The target is a helix-turn-helix domain-containing protein from Bacillaceae.

Target sequence: MTKFVFANVDELREFMDKEVITTSEAIEIIGCSRQNLKQLVDHKTLNPIKSTNRDRLFLRKDIEGYKKKR

Starting nanobody, numbered sequentially like the target: QVQLVESGGGLVQTGDSLRLSCAASGRLDDILLWGWFRQAPGKERELVAAIFDPGVAEYYADFAKGRFTISRDNAKNMLYLRMSSLKPEDTAVYYCAAVEFSFSKGGKRIYLYWGQGTQVTVSS

Backbone model:
Amino acid sequence: MTKFVFANVDELREFMDKEVITTSEAIEIIGCSRQNLKQLVDHKTLNPIKSTNRDRLFLRKDIEGYKKKR
Amino acid sequence: QVQLVESGGGLVQTGDSLRLSCAASGRLDDILLWGWFRQAPGKERELVAAIFDPGVAEYYADFAKGRFTISRDNAKNMLYLRMSSLKPEDTAVYYCAAVEFSFSKGGKRIYLYWGQGTQVTVSS
Repeated sequence: MTKFVFANVDELREFMDKEVITTSEAIEIIGCSRQNLKQLVDHKTLNPIKSTNRDRLFLRKDIEGYKKKR
Repeated sequence: QVQLVESGGGLVQTGDSLRLSCAASGRLDDILLWGWFRQAPGKERELVAAIFDPGVAEYYADFAKGRFTISRDNAKNMLYLRMSSLKPEDTAVYYCAAVEFSFSKGGKRIYLYWGQGTQVTVSS
């Protein structure tokens, strides 16, 4: 029963700002090292929504879901 | 800079299907979310569907769930919207959107690129 909370541009901006998180934010949420997070991504346990040479971006829900199930 | 060109709109009858296409070009590396919005006369532009990079997550407005499917072909830089069971209420200009996301010490920044739109008209 999860509804998407953005119906227009302003809500989209709020959604993106809140729900798209960086590697630094992800490791703080999980409580792991950067190396541990890299291993989780390499093994496809976590799937970033974007990967660049500089950083990985995640959905907050995926990170919180992993933390809850670990 | 991102350029978006929609196609596939037209006049159809209630119950018909259409597939909208959006060709993307330019600097796409920082585009995180792709989407379709629509705007009917006298109304504000509203979300239809959005997709993060392939295989990550799809989002649909309530009116689109079960009738519309968003998809993306990253090799061709194409975004699609398959619309089925069309209703007169779906009559609108449909816009392709690309959402650039970036961040720095000053916070997260979001910029939207828009196509020029394609008209969909559904007759009763």

Every structure here is computed, and the effect of each swap is inferred from the predicted interface rather than measured.

## Two larger rings

Is the F52W/K108Y mutant predicted to bind better than our first template, the starting design? No, it is predicted worse. The binder's F52, in CDR2, rests on a hydrophobic patch formed by target F15, M16, V20, I49 and L59. Its K108, in CDR3, hydrogen-bonds to the backbone of target D17 and V20 and forms a salt bridge with E25. Tyrosine gives up that charge, but the mutant has no reliable pose to tell us which swap matters.

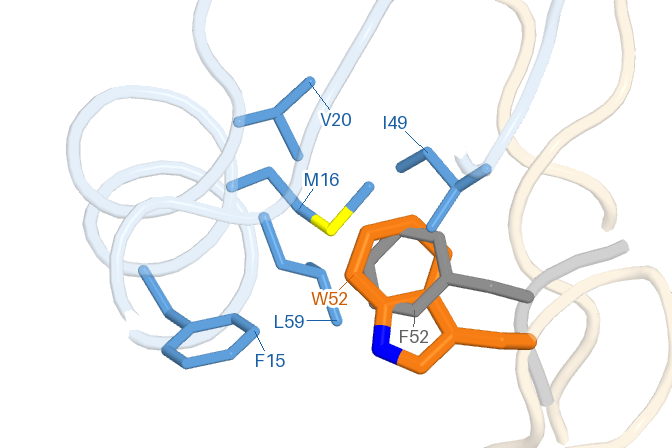
F52W beside target F15, M16, V20, I49 and L59, with the old side chain gray, the new one orange and the target blue. The close-ups each come from a single predicted structure, whose polar contacts are dashed; only those that persist from model to model count as bonds in the text.

## Tyrosines in CDR1 and CDR3

Is L33Y/K108Y a stronger or weaker binder than the template? Much weaker, by prediction, and again the pose is uncertain. The binder's L33 lies against target M16, where a tyrosine may be too bulky. Both mutants so far share K108Y, which makes it a suspect, though not a proven one.

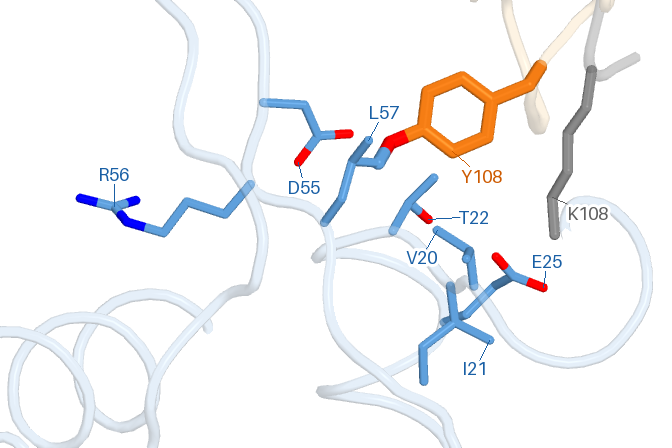
K108Y near target V20, T22, E25 and L57.

## One smaller, one larger

Is predicted binding enhanced by L32V/L112F? Yes, it is. In CDR1, V32 keeps target M16 and L57 but lets go of V20, I49 and K50. In CDR3, F112 holds target V9 and L12 as the leucine did and also reaches R13, while the binder's L33 gains target L12. Closer packing along this target helix may outweigh what the valine gives up. This mutant becomes the template.

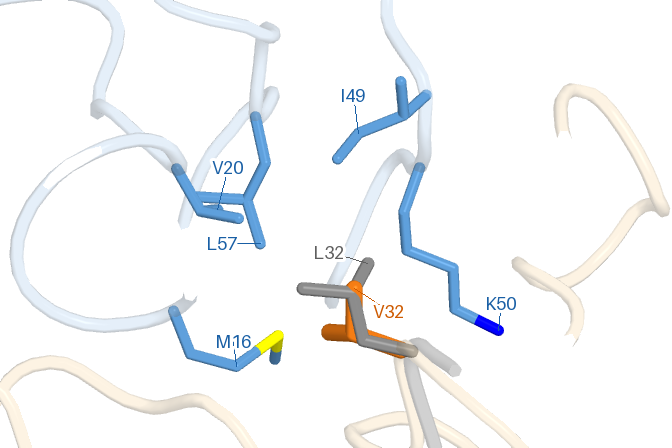
L32V among target M16, V20, I49, K50 and L57.

## Positions 54 and 103

Should we expect P54E/F103Y to gain binding? Yes, a gain is predicted. The binder's P54 only grazes target I49, whereas E54 lies along I49, K50 and S51, hydrogen-bonding to S51 and, backbone to backbone, with I49. Replacing proline frees a backbone NH, which plausibly suits this target strand. The binder's Y103 also settles onto target T22, which the phenylalanine just brushes. Both swaps carry forward.

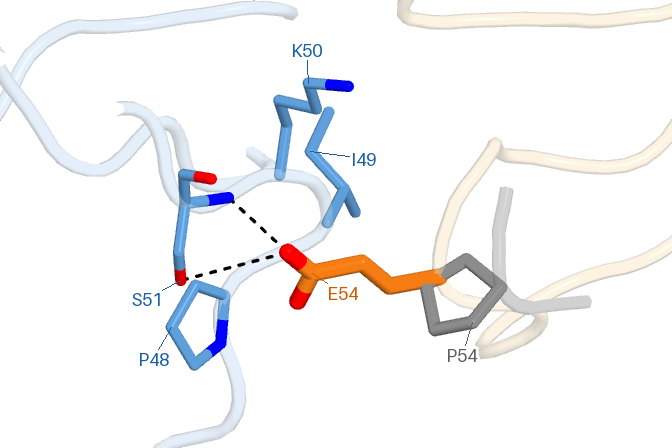
P54E alongside target P48, I49, K50 and S51.

## Trimming two side chains

Could F52L/I110V boost affinity? No, predicted binding stays about level, and the template stands. The binder's L52 keeps target I49 but loses L59. Its V110 still sits on target R13 and M16, without the D17 contact or the backbone hydrogen bond to R13. Both positions seem to tolerate a smaller hydrophobic residue.

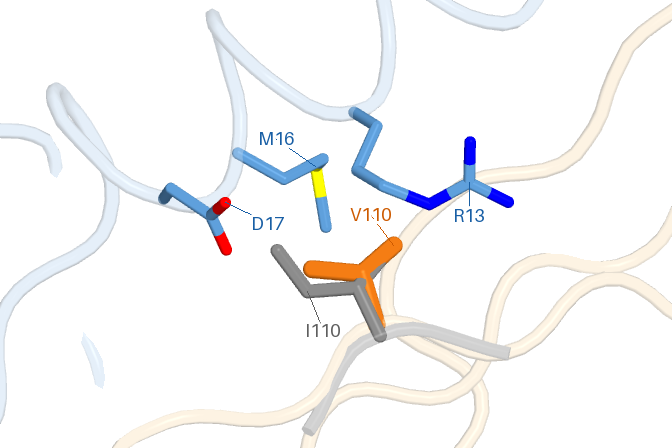
I110V next to target R13, M16 and D17.

## Two changes in CDR2

Is F52Y/E58D predicted to be the better binder? No, it is predicted far worse, with no dependable pose. The binder's E58 has no consistent target contact, while its F52 lies on target I49 and L59. Burying a hydroxyl in that greasy patch could be costly, although a change in the loop caused by D58 is also possible.

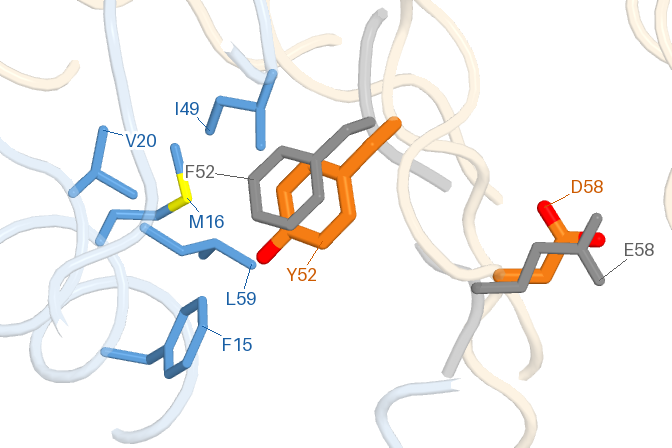
F52Y/E58D, with target F15, M16, V20, I49 and L59.

## Hydrophobic swaps in every loop

Is I31L/V32A/F52L/F101L stronger or weaker? The prediction is much weaker. The binder's L31 loses the backbone hydrogen bond to target K50, A32 hardly reaches target M16, and L33 loses M16 altogether. Its L52 again gives up target L59, while L101 keeps V20 and L57 and adds M16. Since F52L was tolerated earlier, a loosened CDR1 is the likelier cause.

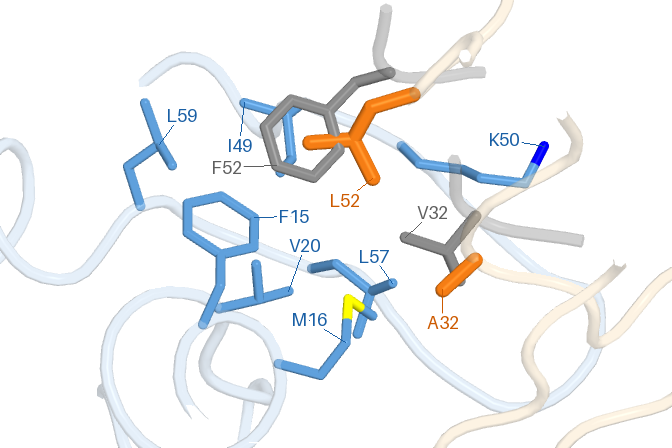
F52L and V32A near target M16, I49, K50 and L59.

## Positions 31, 53, 59 and 99

Does I31T/D53G/Y59F/V99L enhance binding? No, predicted binding is greatly diminished. In the template, the binder's I31 backbone and D53 carboxylate both hold target K50, Y59 lies on target V5 and F6, and V99 touches target M16. Glycine cannot make the salt bridge, but the mutant cannot be placed with confidence, so we cannot single out a cause.

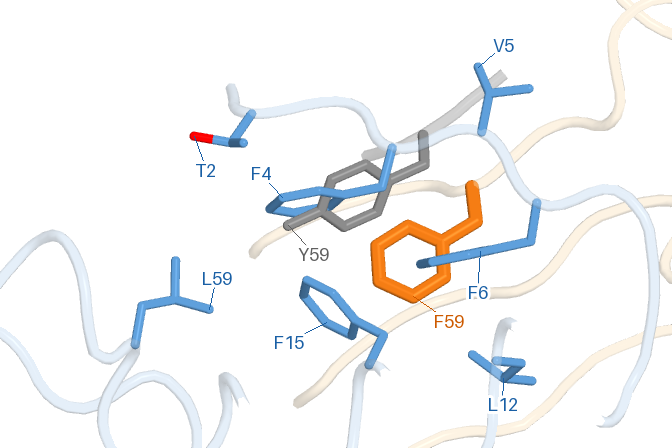
Y59F near target F4, V5, F6 and F15.

## A charge reversal and new rings

Should D53R/F101P/Y103W/I110F count as a gain? No, it is predicted to lose a great deal of binding. The binder's R53 puts positive charge beside target K50, where aspartate made a salt bridge. Its P101 loses target V20, W103 moves from T22 to T52 and R54, and F110 trades R13 for V20. The binder's I31 also loses its bond to target K50. Repulsion and rearranged loops may both contribute.

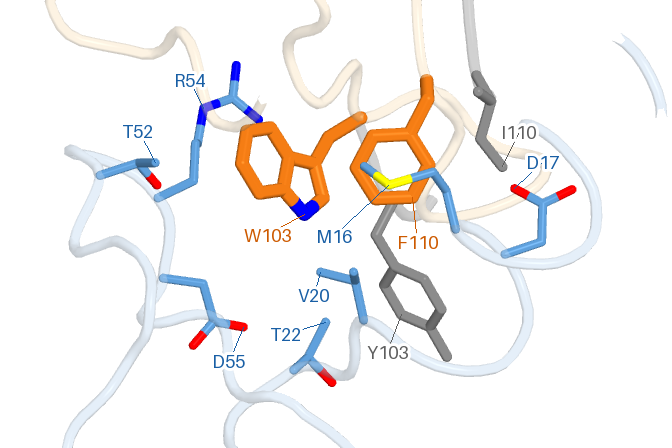
I110F and Y103W with target M16, D17, V20, T22, T52 and R54.

## Conservative swaps in CDR3

Could F101I/K108R strengthen binding? No, it is expected to stay about the same, so we keep the template. The binder's I101 holds target V20 and exchanges L57 for M16, while Y103 picks up L57. Its R108 preserves the hydrogen bonds to the target's D17 and V20 backbone and moves the salt bridge from E25 to D17. A long, positive hydrogen-bond donor seems to suit this spot.

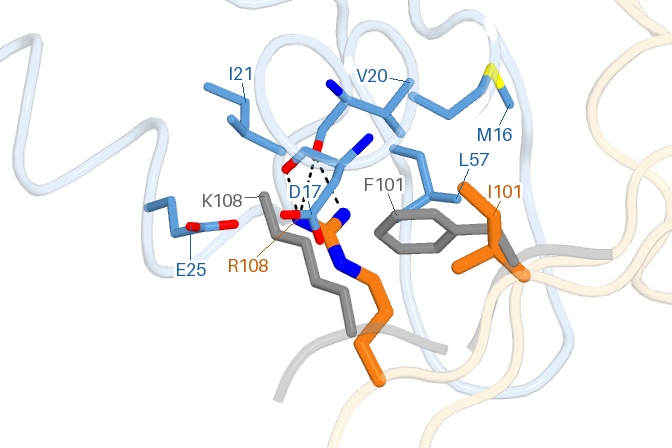
K108R and F101I near target M16, D17, V20, E25 and L57.

## Reshaping CDR1

Is I31A/L33W predicted to improve on the template? No, it comes out far worse, without a trustworthy pose. The binder's L33 fits against target L12 and M16, and tryptophan, like tyrosine before it, may crowd them. The binder's I31 meets target K50 through its backbone, yet every mutant replacing it has fared badly, so its side chain may help shape the loop.

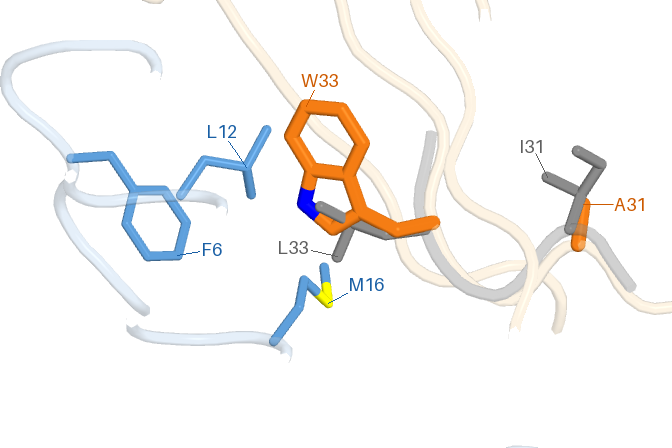
L33W and I31A, with target F6, L12 and M16.

## A more hydrophobic CDR2

Is D53W/G55V/A57I/F101I stronger or weaker? Stronger, the prediction says. The binder's W53 only skims target K50, but E54 takes over the salt bridge while leaving target I49. Its V55 now covers I49, and I57 lightly touches target I49 and L59, where glycine and alanine made no lasting contact. In CDR3, I101 again sits on target M16 and V20, and K108 adds a hydrogen bond to the M16 backbone.

F101I brought no gain alongside K108R, so the added hydrophobic cover in CDR2 is a reasonable explanation, though no swap is isolated. This is the new template.

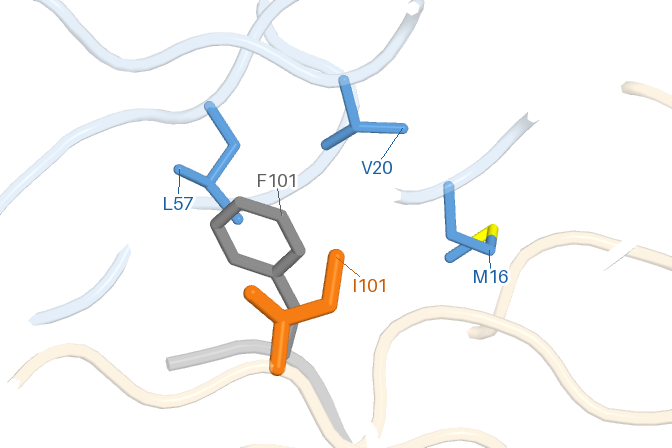
F101I against target M16, V20 and L57.

## Exchanging aromatics

Is binding enhanced by F52W/Y59F? No, it is predicted to diminish. The binder's W52 adds target M16 and V20 to F15, I49 and L59, and its F59 adds target F4 to F6. The binder's L33, however, loses target L12. The larger indole may displace its neighbours, but the contacts do not clearly explain the result: touching more of the target need not mean fitting it better.

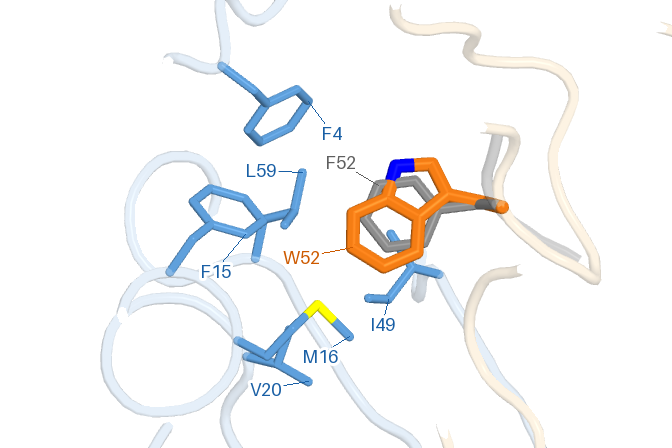
F52W among target F15, M16, V20, I49 and L59.

## Removing two negative charges

Should we expect a gain from D29S/E58T? No, the predicted effect is about neutral, and the template stays. The binder's S29 makes the same backbone hydrogen bond to target K50 as the aspartate, and position 58 has no stable target contact either way. Neither charge appears essential.

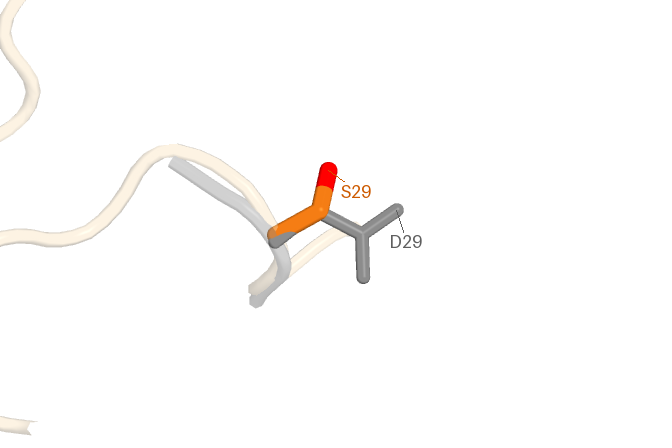
D29S, with no target residue close enough to be drawn.

## Replacing two isoleucines

Could I57K/I110L boost affinity? No, it is predicted to reduce it. The binder's K57 reaches target L59 but brings its charge close to target K61. Its L110 keeps target R13 and M16 while losing D17 and the backbone bond to R13. V110 lost those same contacts in a mutant that held level, which points toward charge repulsion as the cause.

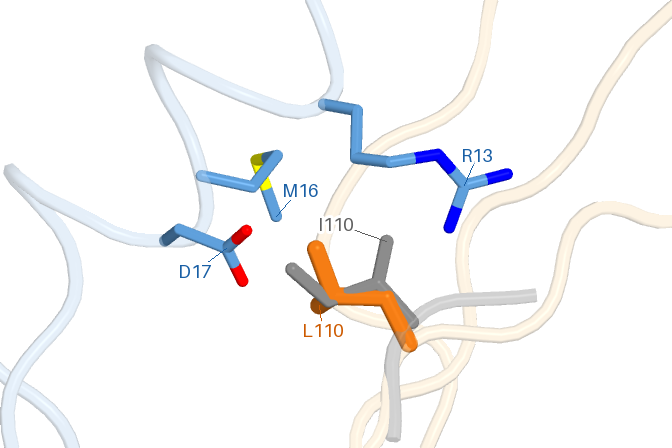
I110L beside target R13, M16 and D17.

## Positions 108 and 112

Is K108Y/F112M predicted to be the better binder? No, it is far worse in prediction, and no pose is convincing. Tyrosine is unlikely to reproduce the hydrogen bonds from the binder's K108 to the backbone of target M16, D17 and V20. Methionine removes the ring lying on target V9, L12 and R13. Every mutant carrying K108Y has lost its pose, which implicates that swap, although it never appears alone.

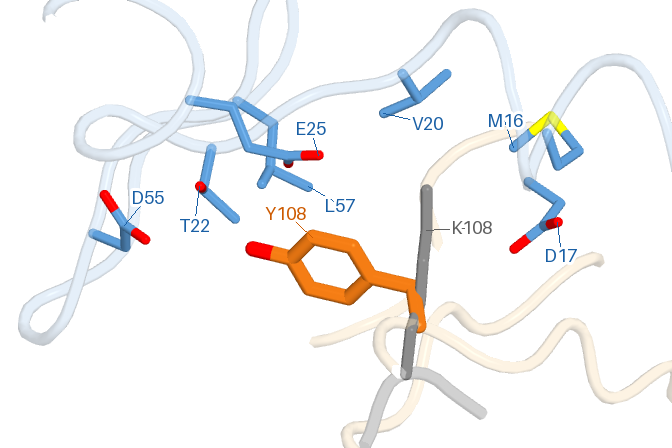
K108Y laid onto the template's pose, near target M16, D17, V20 and E25.

## What the target wants

The best design carries L32V/D53W/P54E/G55V/A57I/F101I/F103Y/L112F. It has a confidently modelled interface and is predicted to bind far better than the starting nanobody.

Final sequence: QVQLVESGGGLVQTGDSLRLSCAASGRLDDIVLWGWFRQAPGKERELVAAIFWEVVIEYYADFAKGRFTISRDNAKNMLYLRMSSLKPEDTAVYYCAAVEISYSKGGKRIYFYWGQGTQVTVSS

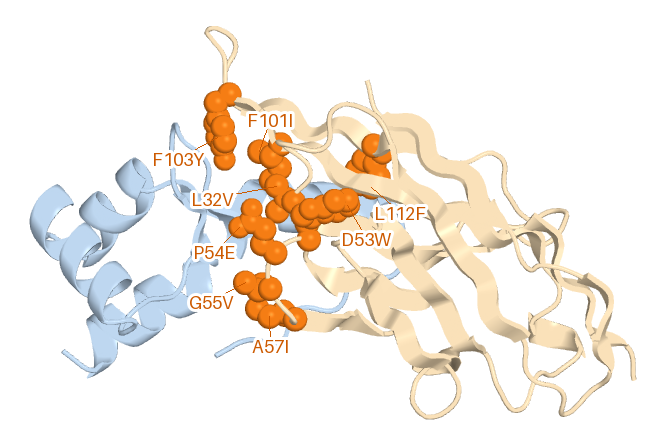
The final complex, target pale blue and binder pale orange, with side chains that differ from the start as orange spheres.

The predictions favor hydrophobic cover over the target helix from V9 to D17 and the neighbouring V20. The binder's V32, L33, V99, I101 and I110 surround target M16 with aliphatic side chains, while F112 and the framework's F37 and W114 cover the V9 end. Alongside, the binder's L47 and Y59 hold target F6, and Y103 lies on target T22 and L57. Target I49 and L59 suit phenylalanine at binder position 52, with leucine tolerated, and hydrophobic residues at 55 and 57.

Polar contacts anchor the edges. The predictions favor lysine or arginine at binder position 108, donating hydrogen bonds to the target backbone at the helix end. They also favor an acidic residue at binder position 53 or 54 for target K50, with the CDR1 backbone at 29 and 31 bonded to that same residue.

The predictions argue against tyrosine at binder position 108, aromatics at 33, rings larger than phenylalanine at 52, replacing I31, and positive charge near target K50 or K61. Each warning rests on mutants with several swaps, so each remains an inference.